The target was protein GrpE.

Target sequence: MTENQKDPLTEEVVDETNENNEQPQTEEAVEEEVQVDELTEAKTALSEMEDRYLRLQAELANMRKRNQKEKEDAAKYRSQSLATELLPVIDNLERALAIDVTDEQGKNLKKGLEMVMDSFKVALDNEGIKVIDPLNQPFDPNFHQAIQTTPVEEGQEADTVVNVFQKGYSLNERILRPAMVIVAQ

Starting binder sequence: NRRERRERRNRRLQRFLERLLRRMLDRFMRRARRNGASPSVIQMLEYLMVVPLQLFRVVFRAVMDAIADLQ

Computed backbone of the complex, before any changes:
Amino acid sequence: MTENQKDPLTEEVVDETNENNEQPQTEEAVEEEVQVDELTEAKTALSEMEDRYLRLQAELANMRKRNQKEKEDAAKYRSQSLATELLPVIDNLERALAIDVTDEQGKNLKKGLEMVMDSFKVALDNEGIKVIDPLNQPFDPNFHQAIQTTPVEEGQEADTVVNVFQKGYSLNERILRPAMVIVAQ
Amino acid sequence: NRRERRERRNRRLQRFLERLLRRMLDRFMRRARRNGASPSVIQMLEYLMVVPLQLFRVVFRAVMDAIADLQ
């Protein structure tokens, strides 16, 4: 068995079957330190990979949470553009219904419009659209816009809505438009 | 660009169809007056004649957006 070349570490790493007795102890200590250093490096690399894995898991969880919230928000408000564009239609139907009629043709037309308006209100409610019609309620700048003020009369409280010029509407928790009101001050 | 040209074409088509619809509604109102509709009925109809135009604009935009999304 003479095929092994003698190099400093290999010859110093002599197993107990070889006659180089001074080198085995010193070489064994050096190789144990090198093996311990390689094991330490592998443990460090494993720990770093575990830390990266955990950070990636946290980032993925955060992305999923953010994506779910964006989906929920989009579903909640996808009717907003259409609903906002239909508000002037509702306004004109209401103005037509506010006209006093005394003739049979007018009464029949008004009855038909009331049925259309009722169907419209059901559809709005199904979509989560609520009317803001604050007559005789306290003024609330989050839901109302004062277009005019009037002097407080005796028996009225200040900051009360005394007239609703145009109804407001909300979609779920978002204001599509505020109610346009006249406020006692 | 291609989106801008499509939008200009759609706006021109919309205006053309709105003009046609407005003429039809004007003829209807003239006929209602000739046929002796009461002043209160005429007032109601004046509010109502805006409704078909408002609905057309909403539907036209929704349809054109849906077609664009398919392409």
């Amino acid at each position: 068995m003479t095929e092994n070349q003698k190099d400093p570490l290999t010859e110093e790493v002599v197993d107990e079957t070889n006659e180089n007795n001074e080198q085995p102890q010193t070489e064994e200590a050096v190789e144990e330190e090198v093996q311990v250093d390689e094991l330490t490096e592998a443990k460090t690399a494993l720990s770093e990979m575990e830390d990266r894995y955990l950070r990636l898991q946290a980032e993925l969880a955060n992305m999923r949470k953010r994506n779910q919230k964006e989906k929920e928000d989009a579903a909640k408000y996808r009717s907003q553009s259409l609903a906002t564009e239909l508000l002037p239609v509702i306004d004109n139907l209401e103005r037509a219904l506010a006209i006093d009629v005394t003739d049979e043709q007018g009464k029949n037309l008004k009855k038909g419009l009331e049925m259309v308006m009722d169907s419209f209100k059901v559809a709005l409610d199904n979509e989560g659209i609520k009317v803001i019609d604050p007559l005789n309620q306290p003024f609330d700048p989050n839901f109302h816009q004062a277009i005019q003020t009037t002097p407080v009369e005796e028996g009225q409280e200040a900051d009360t809505v005394v007239n609703v010029f145009q109804k407001g509407y909300s979609l779920n928790e978002r204001i599509l438009r505020p109610a346009m009101v006249i406020v006692a001050q | 660009n291609r989106r801008e040209r499509r939008e200009r074409r759609n706006r021109r088509l919309q205006r053309f169809l709105e003009r046609l619809l407005r003429r039809m509604l004007d003829r209807f109102m003239r006929r209602a007056r000739r046929n002796g509709a009461s002043p209160s009925v005429i007032q109601m109809l004046e509010y109502l004649m805006v409704v078909p135009l408002q609905l057309f604009r909403v539907v036209f935009r929704a349809v054109m957006d849906a077609i664009a999304d398919l392409q």

All structures and effects on binding reported here were computed rather than measured in an experiment.

## Positions 40 and 48

The first candidate, with threonine in place of binder Ser40 and histidine in place of Leu48, was predicted to weaken binding greatly. In the starting design, the initial baseline, Ser40 only grazed a target loop, whereas Leu48 lay against the target's Ala96, Leu109 and Leu113. The candidate could not be placed reliably. A polar ring in this nonpolar patch seemed the likelier cause, although the substitutions were not separated.

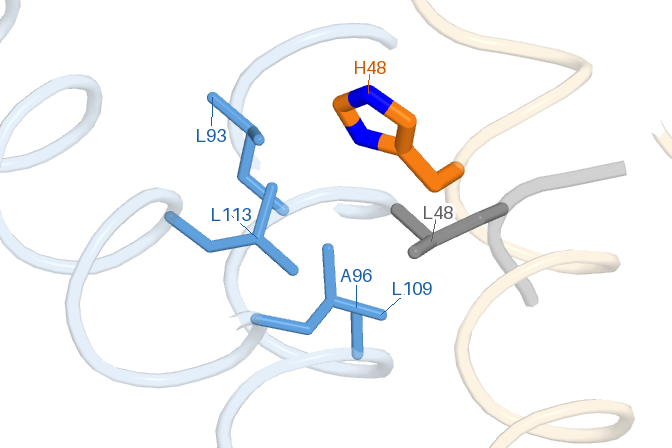
Histidine (orange) in place of binder Leu48 (gray), with target Leu93, Ala96, Leu109 and Leu113 (blue). Only one of the repeated predictions is pictured each time, with dashes for its possible hydrogen bonds; the discussion ignores those that don't recur across predictions.

## Position 54

Leucine in place of Gln54 was predicted to strengthen binding. The glutamine, on the binder's second helix, had touched target Pro88 and Val89 and hydrogen-bonded to Asn92. Leucine lost that bond but kept the nonpolar contacts, which probably suited a hydrocarbon side chain better. Binder Val50 also reached target Asn92, while Val51 left Leu93. This candidate became the baseline.

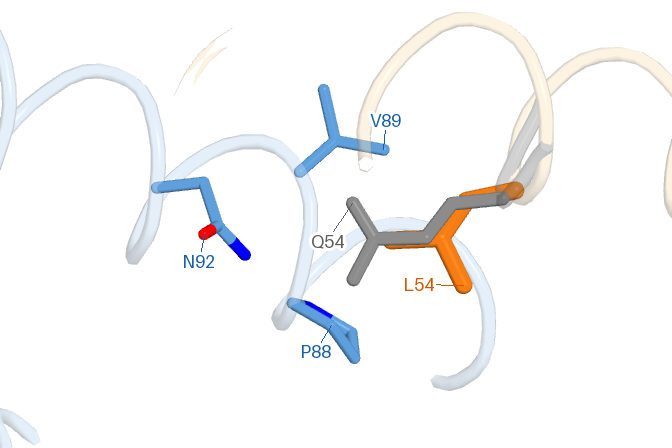
Leucine in place of Gln54, with target Pro88, Val89 and Asn92.

## Position 44

Isoleucine in place of Met44 left the modelled interaction essentially unchanged. Both hydrophobic side chains met target Ile99, Leu109 and Lys110, suggesting some tolerance of shape. Binder Leu48 lost contact with target Ala96, and methionine was retained.

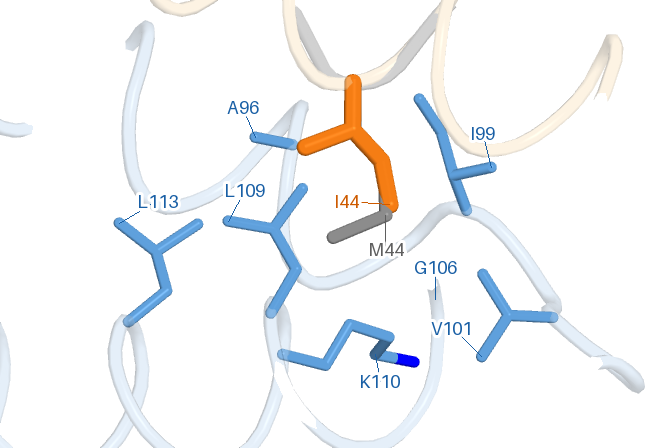
Isoleucine in place of Met44, with target residues including Ile99, Leu109 and Lys110.

## Position 51

With threonine in place of Val51, the modelled interaction became much weaker. Valine had rested on target Val89, and no dependable complex emerged for the candidate. Because threonine is similar in size, the loss may have reflected the cost of burying its hydroxyl group.

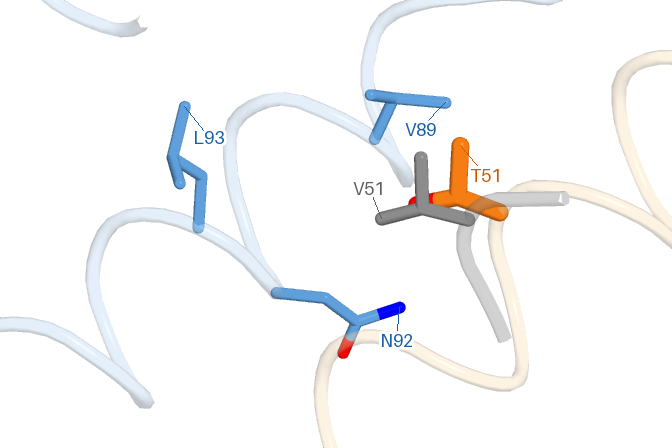
Threonine in place of Val51, with target Val89, Asn92 and Leu93.

## Positions 41 and 47

Serine in place of Val41, together with histidine in place of Tyr47, made little difference to predicted binding. Serine traded valine's contact with target Gln105 for a hydrogen bond to Asp103. Histidine kept tyrosine's contacts with target Arg95 and Ala96, but not Ile99. Elsewhere, binder Met44 gained target Val101 and Gly106, Val51 regained Leu93, and Leu48 lost Ala96. These shifts may have cancelled out, and neither substitution was kept.

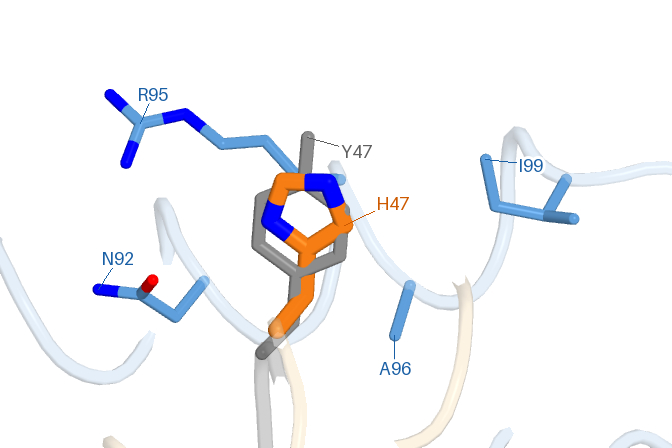
Histidine in place of Tyr47, with target Asn92, Arg95, Ala96 and Ile99.

## Position 44

Arginine in place of Met44 was predicted to weaken binding sharply. The candidate's placement was uncertain, but a positive charge would plausibly be unwelcome where methionine had lain, against the target's nonpolar Ile99 and Leu109 and positively charged Lys110.

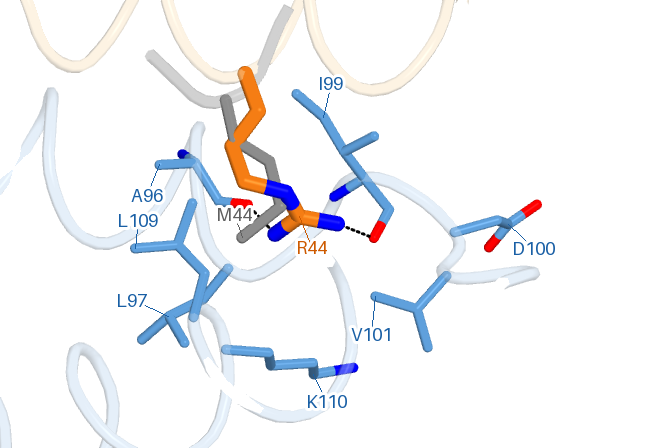
Arginine in place of Met44, with target residues including Ile99, Leu109 and Lys110.

## Positions 44 and 61

Aspartate in place of Met44 and asparagine in place of Arg61 made the modelled interaction far weaker. No reliable bound arrangement was found. The pair removed both methionine's hydrophobic surface and the charge behind arginine's salt bridge to target Glu85, so either could have been responsible.

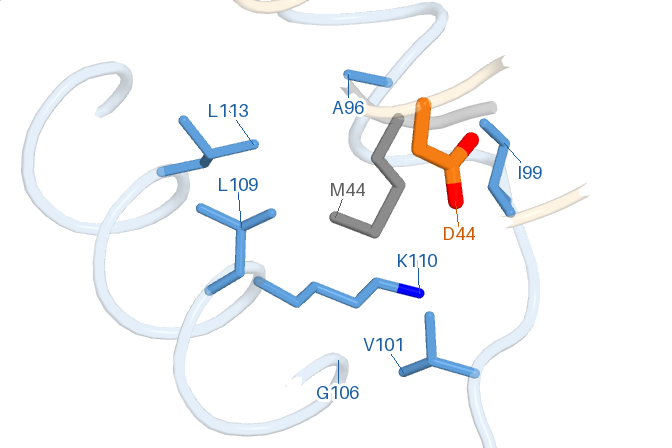
Aspartate in place of Met44, overlaid on the baseline's pose, with target residues including Ile99, Leu109 and Lys110.

## Positions 51 and 58

With tyrosine in place of Val51 and isoleucine in place of Val58, predicted binding fell steeply. Val51 had contacted target Val89, while Val58 had met Leu82, Glu85 and Leu86. The candidate had no well-defined position on the target, perhaps because the aromatic ring needed far more room than valine had.

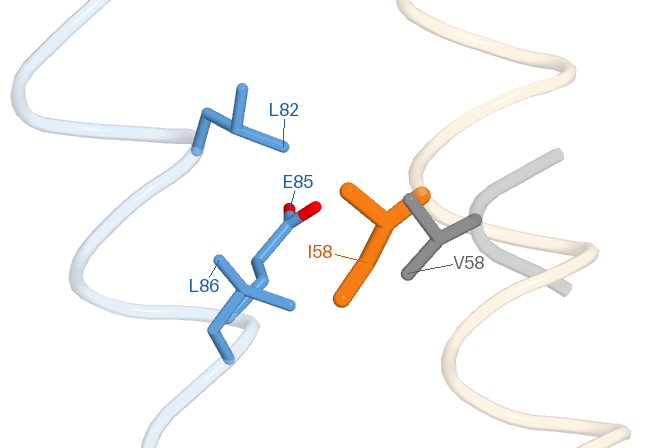
Isoleucine in place of Val58, with target Leu82, Glu85 and Leu86.

## Positions 48 and 55

Phenylalanine in place of Leu48, combined with glutamine in place of Leu55, was predicted to weaken binding severely. Leu48 had fitted against target Ala96, Leu109 and Leu113, and Leu55 against Val89. Added bulk at the first site or polarity at the second could explain the result, but the complex was too uncertain to interpret.

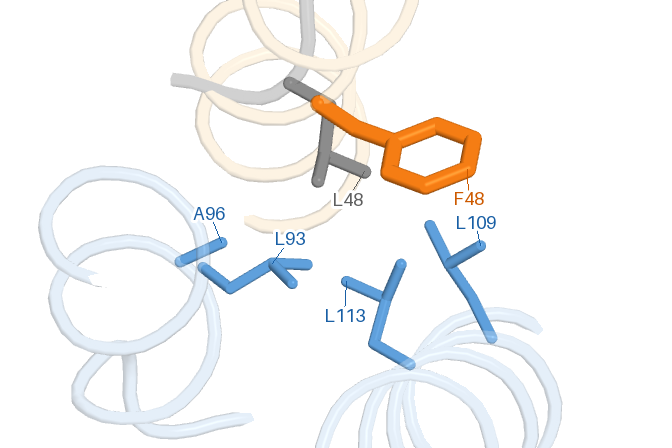
Phenylalanine in place of Leu48, with target Leu93, Ala96, Leu109 and Leu113.

## Positions 52 and 58

With alanine in place of Pro52 and isoleucine in place of Val58, the modelled interaction became much stronger. Neither residue at 52 made lasting contact with the target, and Ile58 kept target Glu85 and Leu86 while losing Leu82. Binder Val51 shifted from target Val89 to Asn92 and Leu93, and Leu48 lost Ala96.

These contacts did not readily explain the gain. Proline lacks the backbone hydrogen needed for helical hydrogen bonding, so alanine may have regularised the binding helix, although neither substitution was tested alone. Both joined Leu54 in the new baseline.

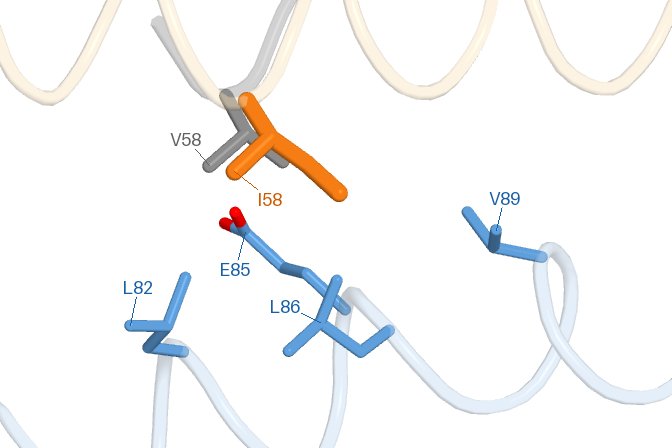
Isoleucine in place of Val58, with target Leu82, Glu85, Leu86 and Val89.

## Position 44

On this baseline, isoleucine in place of Met44 again left predicted binding about the same. It preserved the contacts with target Ile99, Leu109 and Lys110 and added Ala96 without evident benefit, so it was not adopted.

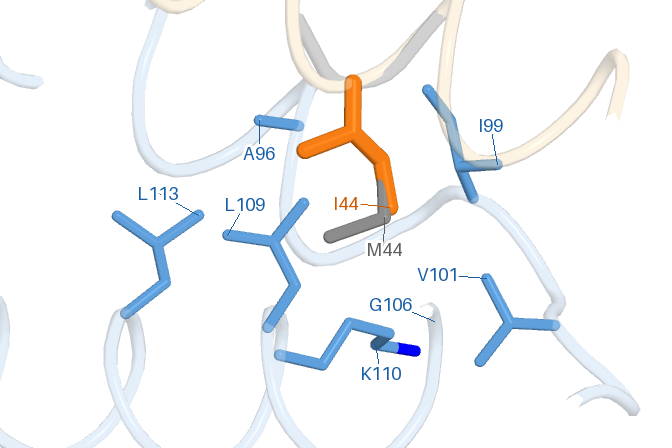
Isoleucine in place of Met44, with target residues including Ala96, Ile99, Leu109 and Lys110.

## Positions 54 and 55

Histidine in place of Leu54 and tyrosine in place of Leu55 weakened the modelled interaction greatly. Both leucines had covered target Val89. Histidine retained only target Pro88, and tyrosine scarcely reached Val89, suggesting that hydrophobic cover of this valine mattered.

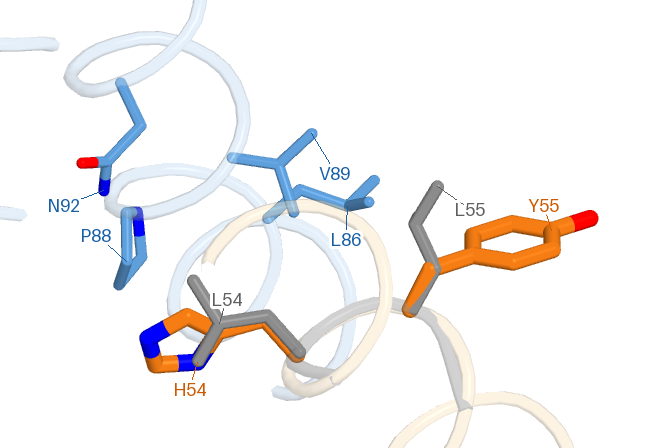
Histidine and tyrosine in place of Leu54 and Leu55, with target Leu86, Pro88, Val89 and Asn92.

## Position 29

Leucine in place of Met29 had no appreciable effect on predicted binding. This position lay in the binder's first helix, where neither side chain consistently engaged the target. The baseline stood.

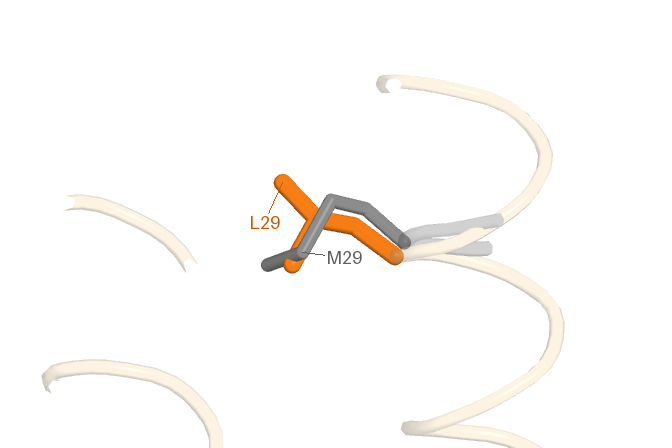
Leucine in place of Met29, with no target residue near enough to draw.

## Position 41

With tyrosine in place of Val41, the modelled interaction remained about as strong. Tyrosine kept valine's contact with target Gln105, hydrogen-bonded to it, and reached Gly106 and Leu109. Binder Leu48 also gained target Leu109, but Ser40 lost its hydrogen bond to the target's Asp100 backbone, possibly offsetting the additions. Valine was retained.

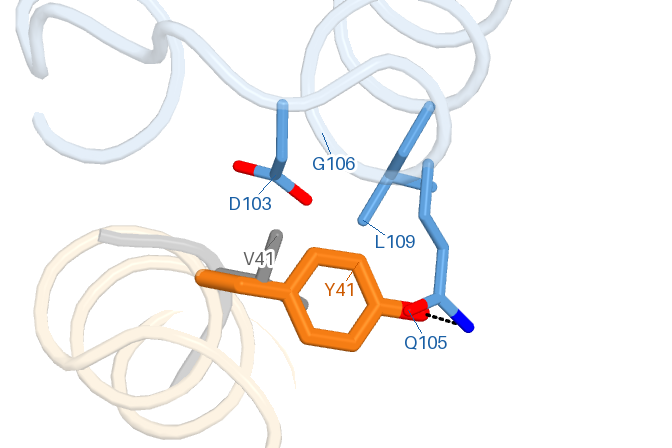
Tyrosine in place of Val41, with target Asp103, Gln105, Gly106 and Leu109.

## Position 50

Isoleucine in place of Val50 was roughly neutral for predicted binding. Both residues leaned on target Asn92, so the extra carbon found no new partner. It was not carried forward.

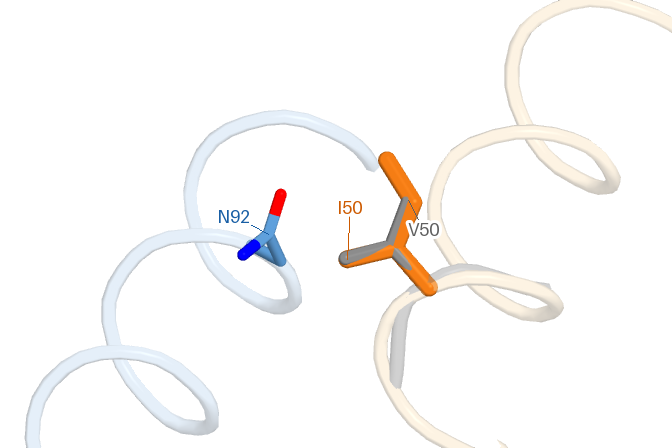
Isoleucine in place of Val50, with target Asn92.

## Position 48

Glutamate in place of Leu48 was predicted to weaken binding greatly. Like leucine, it touched target Leu113, so the loss probably came from chemistry: a carboxylate beside nonpolar residues gives up hydration with little in return.

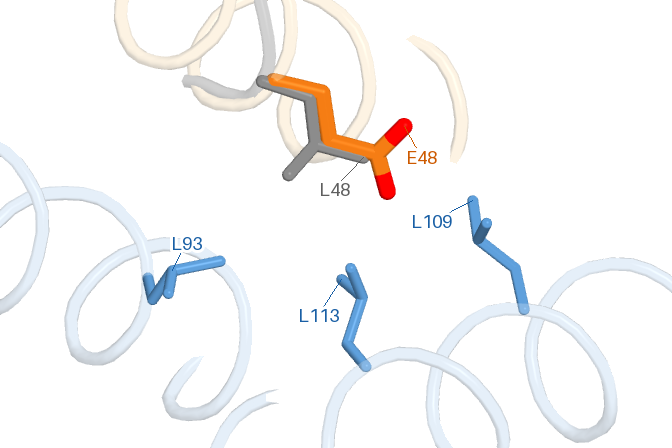
Glutamate in place of Leu48, with target Leu93, Leu109 and Leu113.

## Positions 55 and 58

Serine in place of Leu55 and leucine in place of Ile58 gave a far weaker modelled interaction. The small, polar serine nearly lost target Val89, whereas Leu58 maintained contact with Glu85 and Leu86. This pointed to position 55, without excluding an effect of shape at 58.

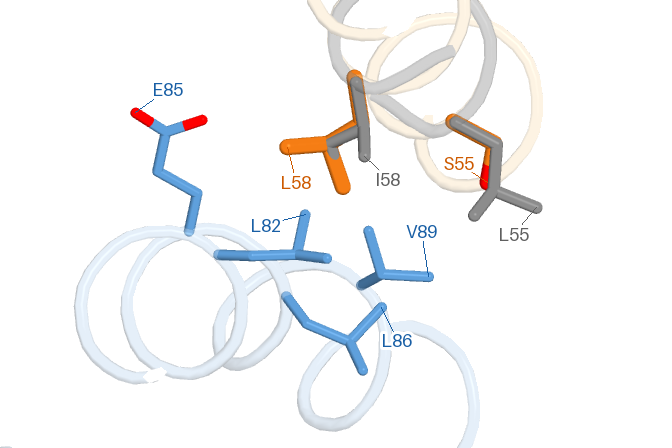
Serine and leucine in place of Leu55 and Ile58, with target Leu82, Glu85, Leu86 and Val89.

## Positions 48 and 50

With phenylalanine in place of Leu48 and serine in place of Val50, predicted binding dropped sharply. Phenylalanine still met target Leu113, but serine only brushed Asn92. New contacts did not compensate: binder Val51 reached target Val89, and binder Asp69 formed a salt bridge with target Arg78. An ill-fitting ring, reduced packing at 50, or both may have contributed.

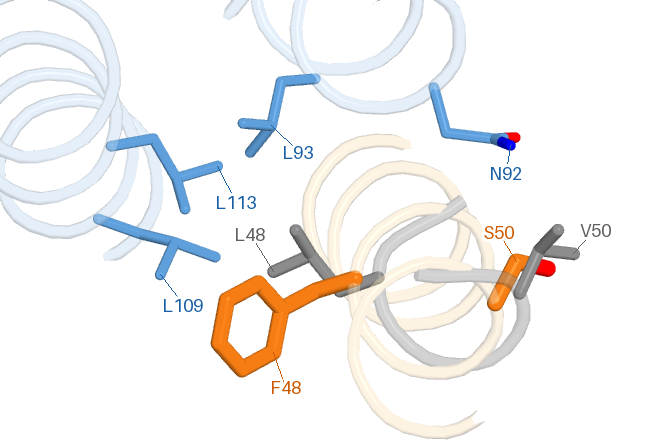
Phenylalanine and serine in place of Leu48 and Val50, with target Asn92, Leu93, Leu109 and Leu113.

## The resulting design

The best design carried leucine in place of Gln54, alanine in place of Pro52 and isoleucine in place of Val58. Its interface was modelled confidently, and it was predicted to bind far more strongly than the starting design.

Final binder sequence: NRRERRERRNRRLQRFLERLLRRMLDRFMRRARRNGASPSVIQMLEYLMVVALLLFRIVFRAVMDAIADLQ

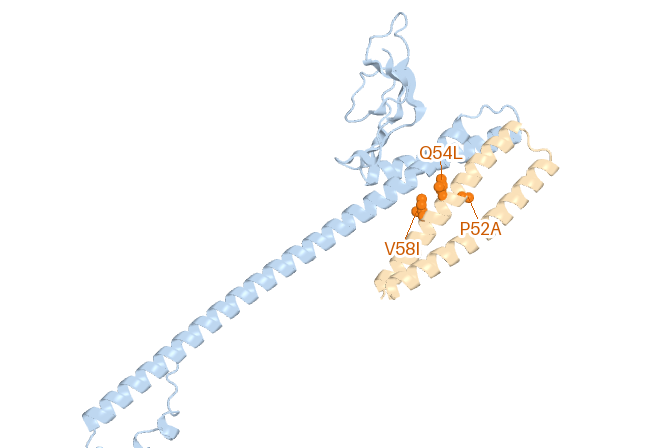
The final complex, with the target pale blue, the binder pale orange and the substituted side chains as orange spheres.

Against GrpE, the predictions favored a helix with a largely aliphatic binding face, probably helped by the absence of proline at 52. Binder position 44 suited methionine or isoleucine against target Ile99, Leu109 and Lys110, position 48 suited leucine against Leu113, and position 51 suited valine beside Asn92 and Leu93. Leucines at 54 and 55 covered target Val89. Binder Ile58 and the Arg61 salt bridge engaged target Glu85, though their separate contributions were unresolved.

Positions 29, 41, 47 and 50 accepted some substitutions without predicted gain. The clearest things to avoid were charge at 44 or 48 and polarity at 51. Paired substitutions also argued, less conclusively, against aromatic rings at 48, 51, 54 or 55 and polar side chains at 50 or 55.